Shaping a nanobody for a Listeria DUF4176 protein

A site that places hydrophobic side chains beside polar loops poses a double problem: a binder must cover the nonpolar surface while leaving nearby amides and charges with partners or access to water. The DUF4176 domain-containing protein from Listeria presents such a site, and the binder here is a nanobody of 119 residues. All structures and outcomes below are computed expectations, and real binding may differ.

Target sequence: MNEQLNSTRINKTYLPLGSVVLLKNGQKELMIYGRKQRDTNTNEIYDYSGCLHPEGYIGKEYIIVFNHESIEKVIFEGYKNDNDKKWIEIMNKNLGNN

Starting nanobody: EVQLVESGGGLVQPGRSLTLSCAASGFPVLLVIMGWYRQAPGKQRELVAAIELLKTTYADSVKGRFTISRDNAKNSIYLQMNSLRPEDTALYYCARLGESDGEYTADVWGQGTQVTVSS

Co-folded model of the target and the binder:
Amino acid sequence: MNEQLNSTRINKTYLPLGSVVLLKNGQKELMIYGRKQRDTNTNEIYDYSGCLHPEGYIGKEYIIVFNHESIEKVIFEGYKNDNDKKWIEIMNKNLGNN
Amino acid sequence: EVQLVESGGGLVQPGRSLTLSCAASGFPVLLVIMGWYRQAPGKQRELVAAIELLKTTYADSVKGRFTISRDNAKNSIYLQMNSLRPEDTALYYCARLGESDGEYTADVWGQGTQVTVSS
Repeated sequence: MNEQLNSTRINKTYLPLGSVVLLKNGQKELMIYGRKQRDTNTNEIYDYSGCLHPEGYIGKEYIIVFNHESIEKVIFEGYKNDNDKKWIEIMNKNLGNN
Repeated sequence: EVQLVESGGGLVQPGRSLTLSCAASGFPVLLVIMGWYRQAPGKQRELVAAIELLKTTYADSVKGRFTISRDNAKNSIYLQMNSLRPEDTALYYCARLGESDGEYTADVWGQGTQVTVSS
């Protein structure tokens, strides 16, 4: 009962690091380099942070934080291994514990 | 949801400077082409400047006097207008642009901010 709207993604499937995406209303490709990122200005948590593709990281003012629902198209899906799977499990676990 | 809001217009004397601002919401300005247009009385709306990532484009009539810029943290673009002339008098619009067939086409417009250059 309690929480509904913020938990619509209970077991999130995160794209791997290195994935290249296009956002809705965006014309420039982004490469995902971070997941479950807190924006220190708004204190909101976003599913991803991305840098410009192919430029890479060229300064913090050129990064974009966004949620999975903002993705229009996945151009390239990045590298997955057992370590990535374990990290996704960690990102999905957290509420109300220590 | 998608909005562009211009500000910074006003009445200035010839030779002075003015900075226009455009705050965007609903999309990141970094990931699209953005532009400034102007419409003088009795004239058609014309492109003044456009910015796409690190590339800028200017109308010949403003080159060397106007500078378009972007602040990604504020999700905004700016137009620095130096050495203003009476013929720069116009309603200035911020726009989100697409490119089709080698031409810019605006798909979102702001409501405009008036710039009047007069003695």

Residues are numbered sequentially along each chain, not by an antibody scheme. In the starting model, binder L30 in the loop CDR1 rests against target L52, Y62 and I64. Binder L31 lies among target L23, K28, L30 and I64, and its main chain hydrogen bonds to that of target Q27 and K28. In CDR2, binder L53 and L54 both meet target Y62, while the backbone of L97 in CDR3 bonds to target Q27. Each variant is made from, and compared with, the best design so far, called the template.

1. R96P+G98R is predicted to strengthen binding. Proline at binder position 96 gives up a faint contact with target N25, and the new R98, like the glycine before it, only grazes target Q27. Elsewhere, binder V2 comes to rest on target N25. Adding proline and removing glycine may both stiffen CDR3, but the contacts do not single out either substitution. This variant becomes the template.

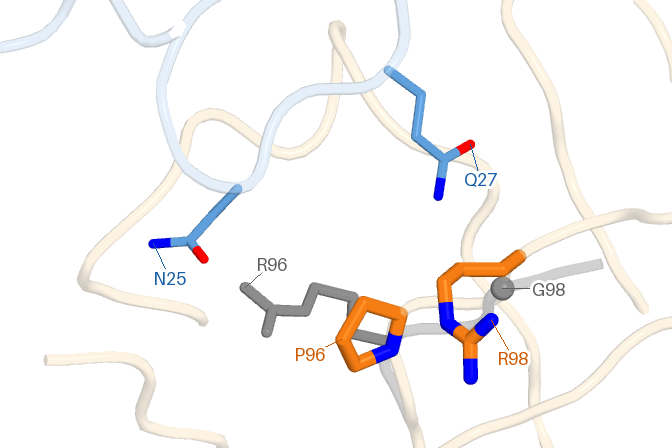
Binder R96P+G98R near target N25 and Q27, with old side chains in gray, new ones in orange and target residues in blue. These views use one predicted model apiece and draw its polar contacts as dashes; some don't hold up in repeat predictions, and the text doesn't count them.

2. L30M+I33L is expected to leave binding about the same. Methionine at binder position 30 keeps the contacts with target Y62 and I64 but loses target L52. Binder position 33 still bonds to target Q27 through its backbone, which either side chain permits. These hydrophobic exchanges appear tolerated, and the template stays as it is.

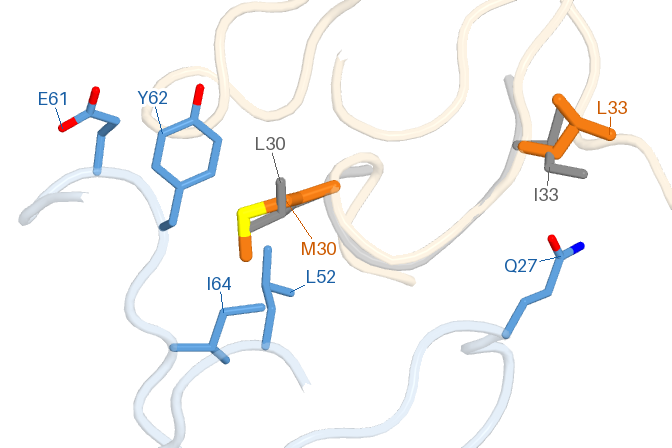
Binder L30M+I33L with target Q27, L52, Y62 and I64.

3. V32Y+L97H is predicted to weaken binding greatly. In the template, binder V32 sits against target G26 and Q27, and the backbone of binder L97 bonds to the same glutamine. The variant cannot be placed reliably on the target, so its contacts are unknown. Tyrosine may be too bulky so near this loop, although the histidine could also be responsible. Neither is kept.

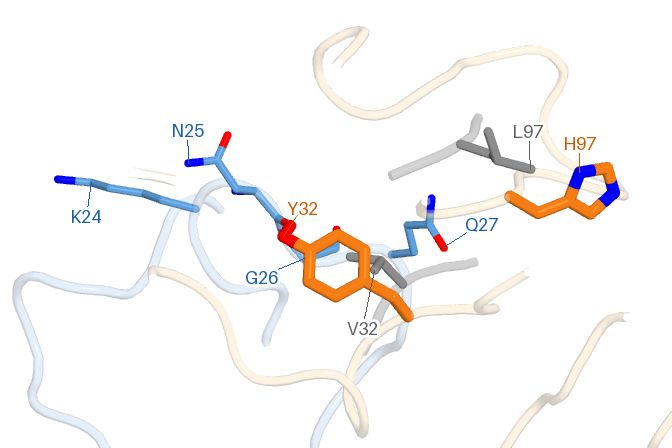
Binder V32Y+L97H beside target K24, N25, G26 and Q27.

4. L53V+P96R is predicted to boost binding. Leucine at binder position 53 contacts target L52, E55 and Y62, whereas the shorter valine meets target K28 and L52. The restored R96 brushes target N25. Binder L54 now reaches target I58 and binder R98 settles against target Q27, although binder V2, L31 and I33 lose interactions with target N25, I64 and Q27, respectively. The gain may reflect a resettling of the loops, and both substitutions enter the template.

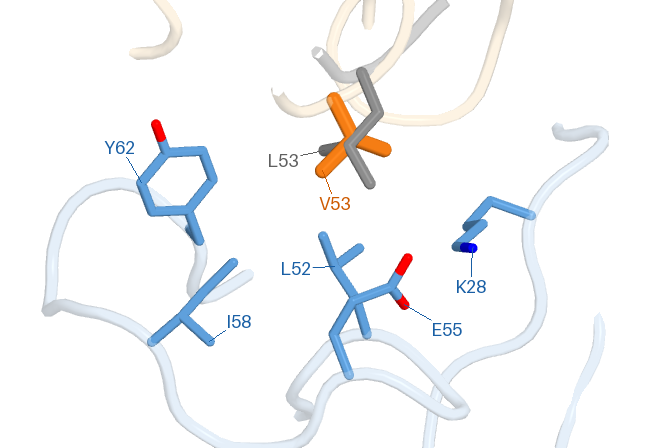
Binder L53V with target K28, L52, E55, I58 and Y62.

5. The L97Y+R98L variant is expected to be a weaker binder. Binder position 97 loses its backbone hydrogen bond to target Q27, while leucine at 98 still lies against that residue. The backbone of binder E99 picks up a bond to target Q27, but binder V32 loses its contact there. The rearranged loops seem to hold this glutamine less well, and the template is retained.

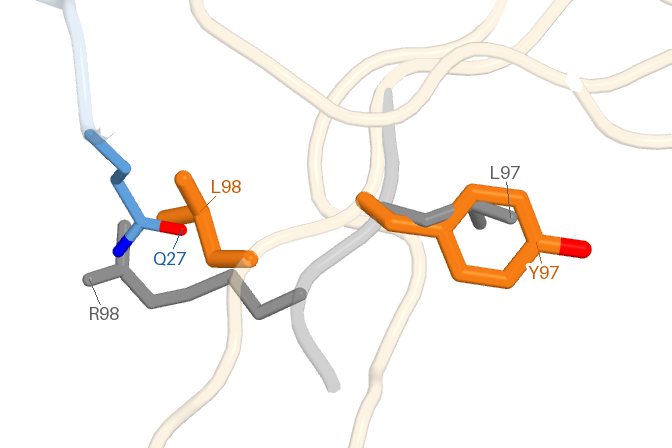
Binder L97Y+R98L around target Q27.

6. V53L+T105S is predicted to diminish binding. Leucine at binder position 53 keeps target L52 and trades target K28 for Y62. The contacts of binder L54 with target I58 and binder R98 with target Q27, which arrived with valine, disappear again. Binder position 105 has no lasting contact as either residue, so the return to leucine is the likelier cause. The template keeps V53 and T105.

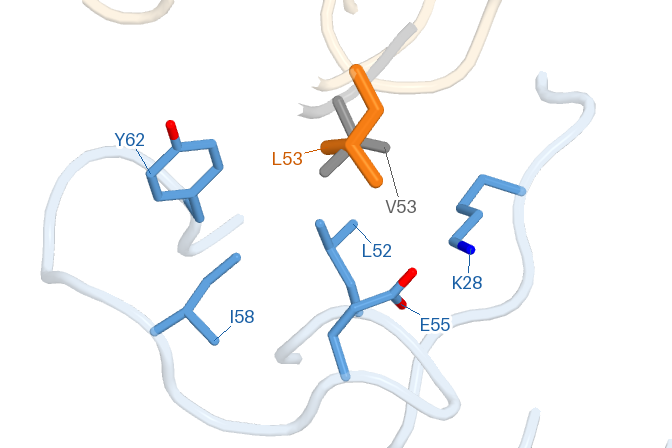
Binder V53L with target K28, L52, E55, I58 and Y62.

7. V32T+L54F makes little difference to predicted binding. Threonine at binder position 32 only skims target N25, G26 and Q27, where valine sits firmly on Q27. Phenylalanine at 54 keeps target I58 and exchanges target Y62 for E55. Binder L31 regains target I64, but binder G26 and F27 lose their hold on target N25, as does binder R98 on target Q27. Gains and losses may cancel, and the template is unchanged.

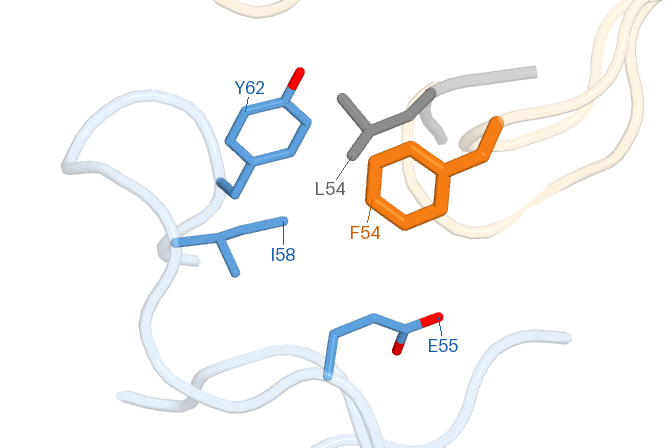
Binder L54F with target E55, I58 and Y62.

8. The I33Y+V53W variant is expected to bind about as well as the template. Binder position 33 remains at the fringe of target Q27, while tryptophan at 53 leaves target L52 and lies along target Q27 and K28. Among other shifts, binder P28 replaces binder L30 against target I64, and binder R98 loses its contact with target Q27. Position 53 can apparently house a large ring, so size alone does not explain valine's advantage over leucine. Neither substitution is carried forward.

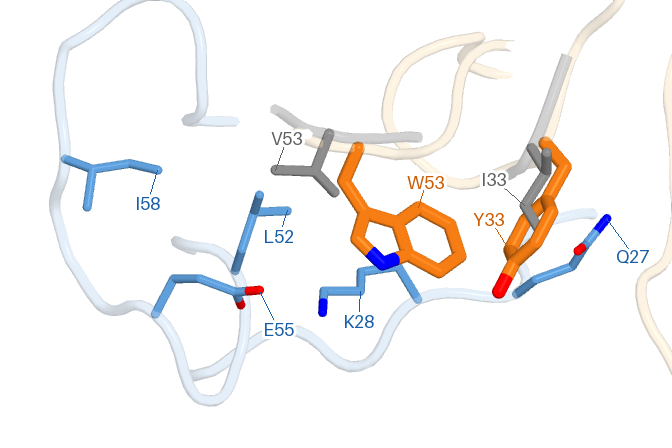
Binder I33Y+V53W with target Q27, K28, L52, E55 and I58.

9. L31F+R96T is predicted to diminish binding sharply. No dependable model of this complex emerges. In the template, binder L31 fits among target L23, K28 and L30 while pairing its backbone with the target loop, whereas binder R96 hardly reaches target N25. A rigid ring that disturbs the fit at 31 is the more plausible cause, though the two substitutions are not separated. The variant is set aside.

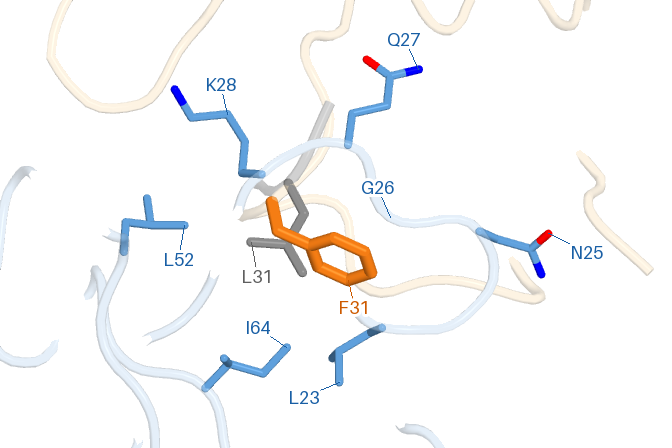
Binder L31F with target L23, Q27, K28, L52 and I64.

10. P28F+L54R is predicted to strengthen binding. Proline at binder position 28 makes only a glancing contact with target N25, but phenylalanine reaches the hydrophobic target residues L23 and I64. At binder position 54, leucine offers nonpolar contact with target I58 and Y62. Arginine still lies against the tyrosine and adds hydrogen bonds to it and to the backbone of target I58, a suitable role for a long side chain with a polar tip. Either change could supply the gain, and both join the template.

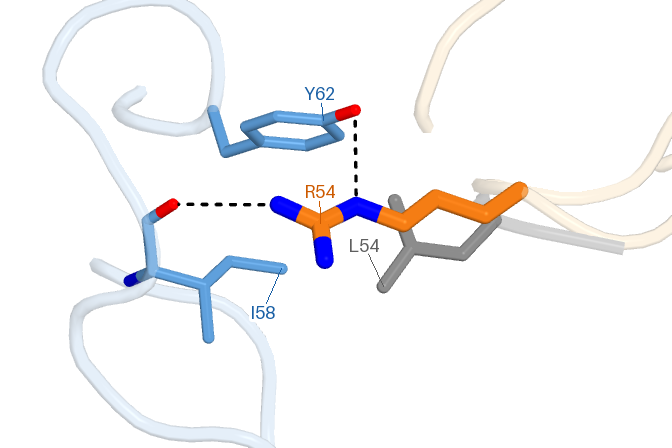
Binder L54R with target I58 and Y62.

11. The L31Q+V32N variant is expected to be a much weaker binder. Glutamine at binder position 31 keeps leucine's contacts, adds target G26 and I64, and forms a further bond to the backbone of target K28. Asparagine at 32 gives up target G26 but bonds to target Q27 and the N25 backbone. Meanwhile, binder R54 loses its bond to target Y62, and binder R98 its contact with target Q27. The contacts alone do not explain so large a loss; the new bonds may fail to repay the cost of stripping water from the amides. The template stands.

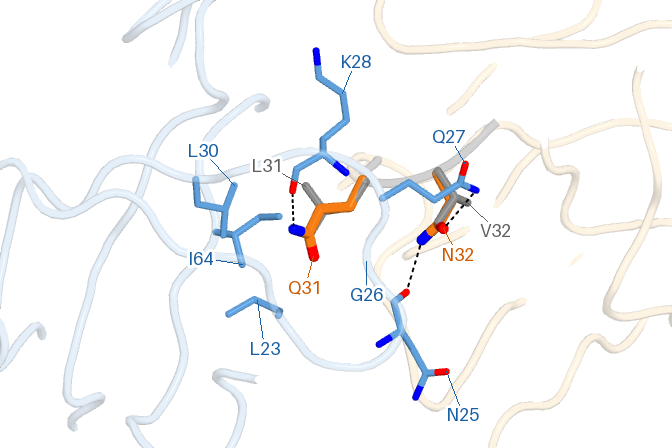
Binder L31Q+V32N with target L23, N25, G26, Q27, K28, L30 and I64.

12. V53G+S100D is predicted to weaken binding. In the current template, binder V53 touches target L52 and Y62, and glycine has no side chain to replace it. Binder R54 also loses its bond to target Y62, and binder V32 and R98 slip from target G26 and Q27, respectively. Binder position 100 makes no stable contact before or after, which suggests that lost packing or a looser CDR2 is responsible. Both substitutions are dropped.

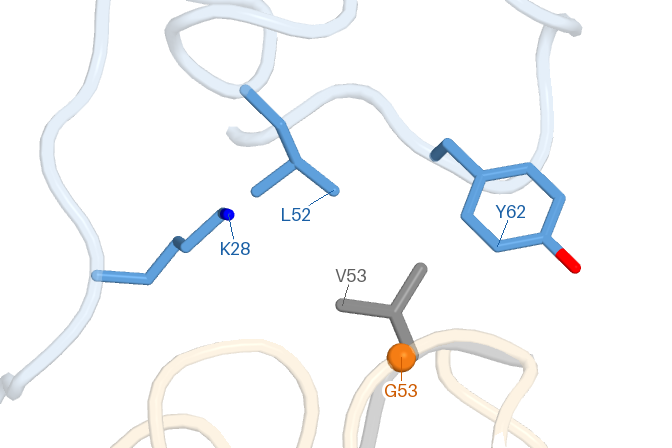
Binder V53G with target K28, L52 and Y62.

13. F28Y+R96S leaves predicted binding essentially level. Tyrosine at binder position 28 preserves the ring contacts with target L23 and I64 and adds a hydrogen bond to the backbone of target V65. Serine at 96 gives up faint contacts with target N25 and Q27, while binder V2 moves onto target N25. The added bond may simply replace one to water. The template does not change.

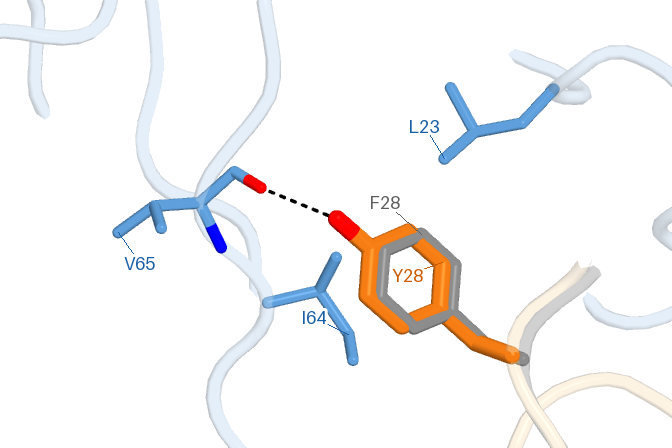
Binder F28Y with target L23, I64 and V65.

14. L31D+I33M is predicted to diminish binding. Aspartate at binder position 31 keeps the backbone pairing and adds bonds to the main chain of target Q27 and K28, but it lies against target G26 and I64 instead of L23, K28 and L30. The backbone of binder M33 bonds to target Q27, and binder E52 gains a salt bridge with target K28. These polar gains probably cannot offset replacing leucine with a charge beside nonpolar surface. The variant is not adopted.

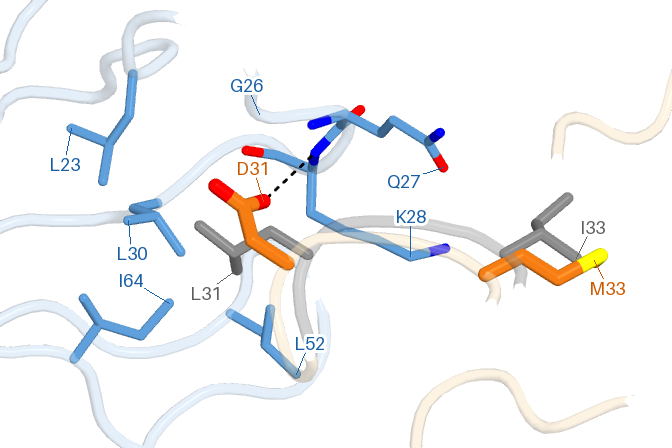
Binder L31D+I33M with target L23, G26, Q27, K28, L30 and I64.

15. The V53G+R98L variant is expected to be a weaker binder. Glycine again removes the contacts with target L52 and Y62, and leucine at binder position 98 holds target Q27 more loosely than arginine does. As in variant 12, binder R54 loses its bond to target Y62 and binder V32 leaves target G26. The repeated pattern implicates glycine, though R98L may contribute. The template is retained.

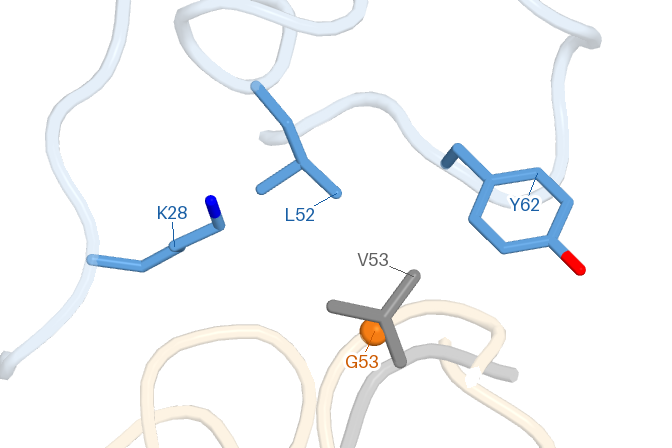
Binder V53G beside target K28, L52 and Y62.

16. L31Y+R96Q is predicted to weaken binding severely. The template's L31 nestles against target L23, K28 and L30, and its R96 just brushes target N25 and Q27, but the variant's placement is too uncertain to describe. Since proline and serine at binder position 96 appear tolerated, the aromatic ring at 31 is again the likelier cause. Neither substitution is kept.

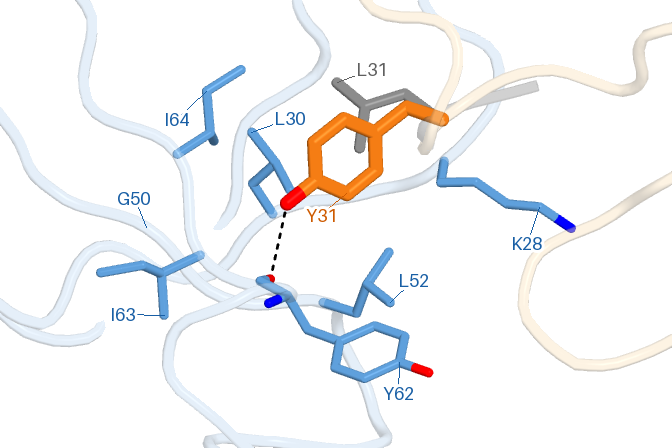
Binder L31Y with target K28, L30, L52, Y62 and I64.

The best design overall is variant 10, which differs from the start by P28F+L53V+L54R+G98R. It is expected to be a much stronger binder than the starting nanobody, although its interface is predicted with only moderate confidence.

Final nanobody: EVQLVESGGGLVQPGRSLTLSCAASGFFVLLVIMGWYRQAPGKQRELVAAIEVRKTTYADSVKGRFTISRDNAKNSIYLQMNSLRPEDTALYYCARLRESDGEYTADVWGQGTQVTVSS

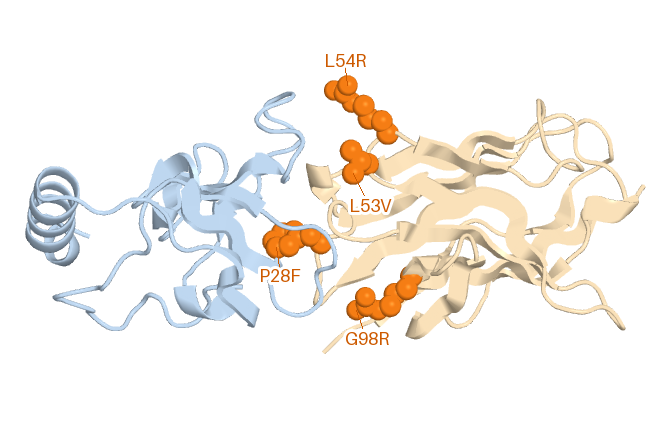
The whole final complex, with the target in pale blue, the binder in pale orange and the side chains of P28F+L53V+L54R+G98R as orange spheres.

The predictions favor a binder whose CDR1 covers the target's hydrophobic strands while pairing its backbone with the adjacent loop. Binder position 31 does both and is best served by leucine: every variant with an aromatic, amide or acidic residue there fares worse, although each carries a second substitution. Around it, the models favor phenylalanine or tyrosine at binder position 28 for target L23 and I64, leucine or methionine at 30 for target Y62 and I64, and a compact valine or threonine at 32.

In CDR2, valine at 53 is preferred to leucine or glycine, and tryptophan appears tolerated. Arginine at 54, introduced together with F28, suits target Y62 and the I58 backbone by combining packing with hydrogen bonds. In CDR3, the predictions favor keeping L97 and R98 against target Q27. They argue against rings at binder position 31, against removing the side chain at 53, and against trading the nonpolar center of CDR1 for polar residues, even when that trade adds hydrogen bonds.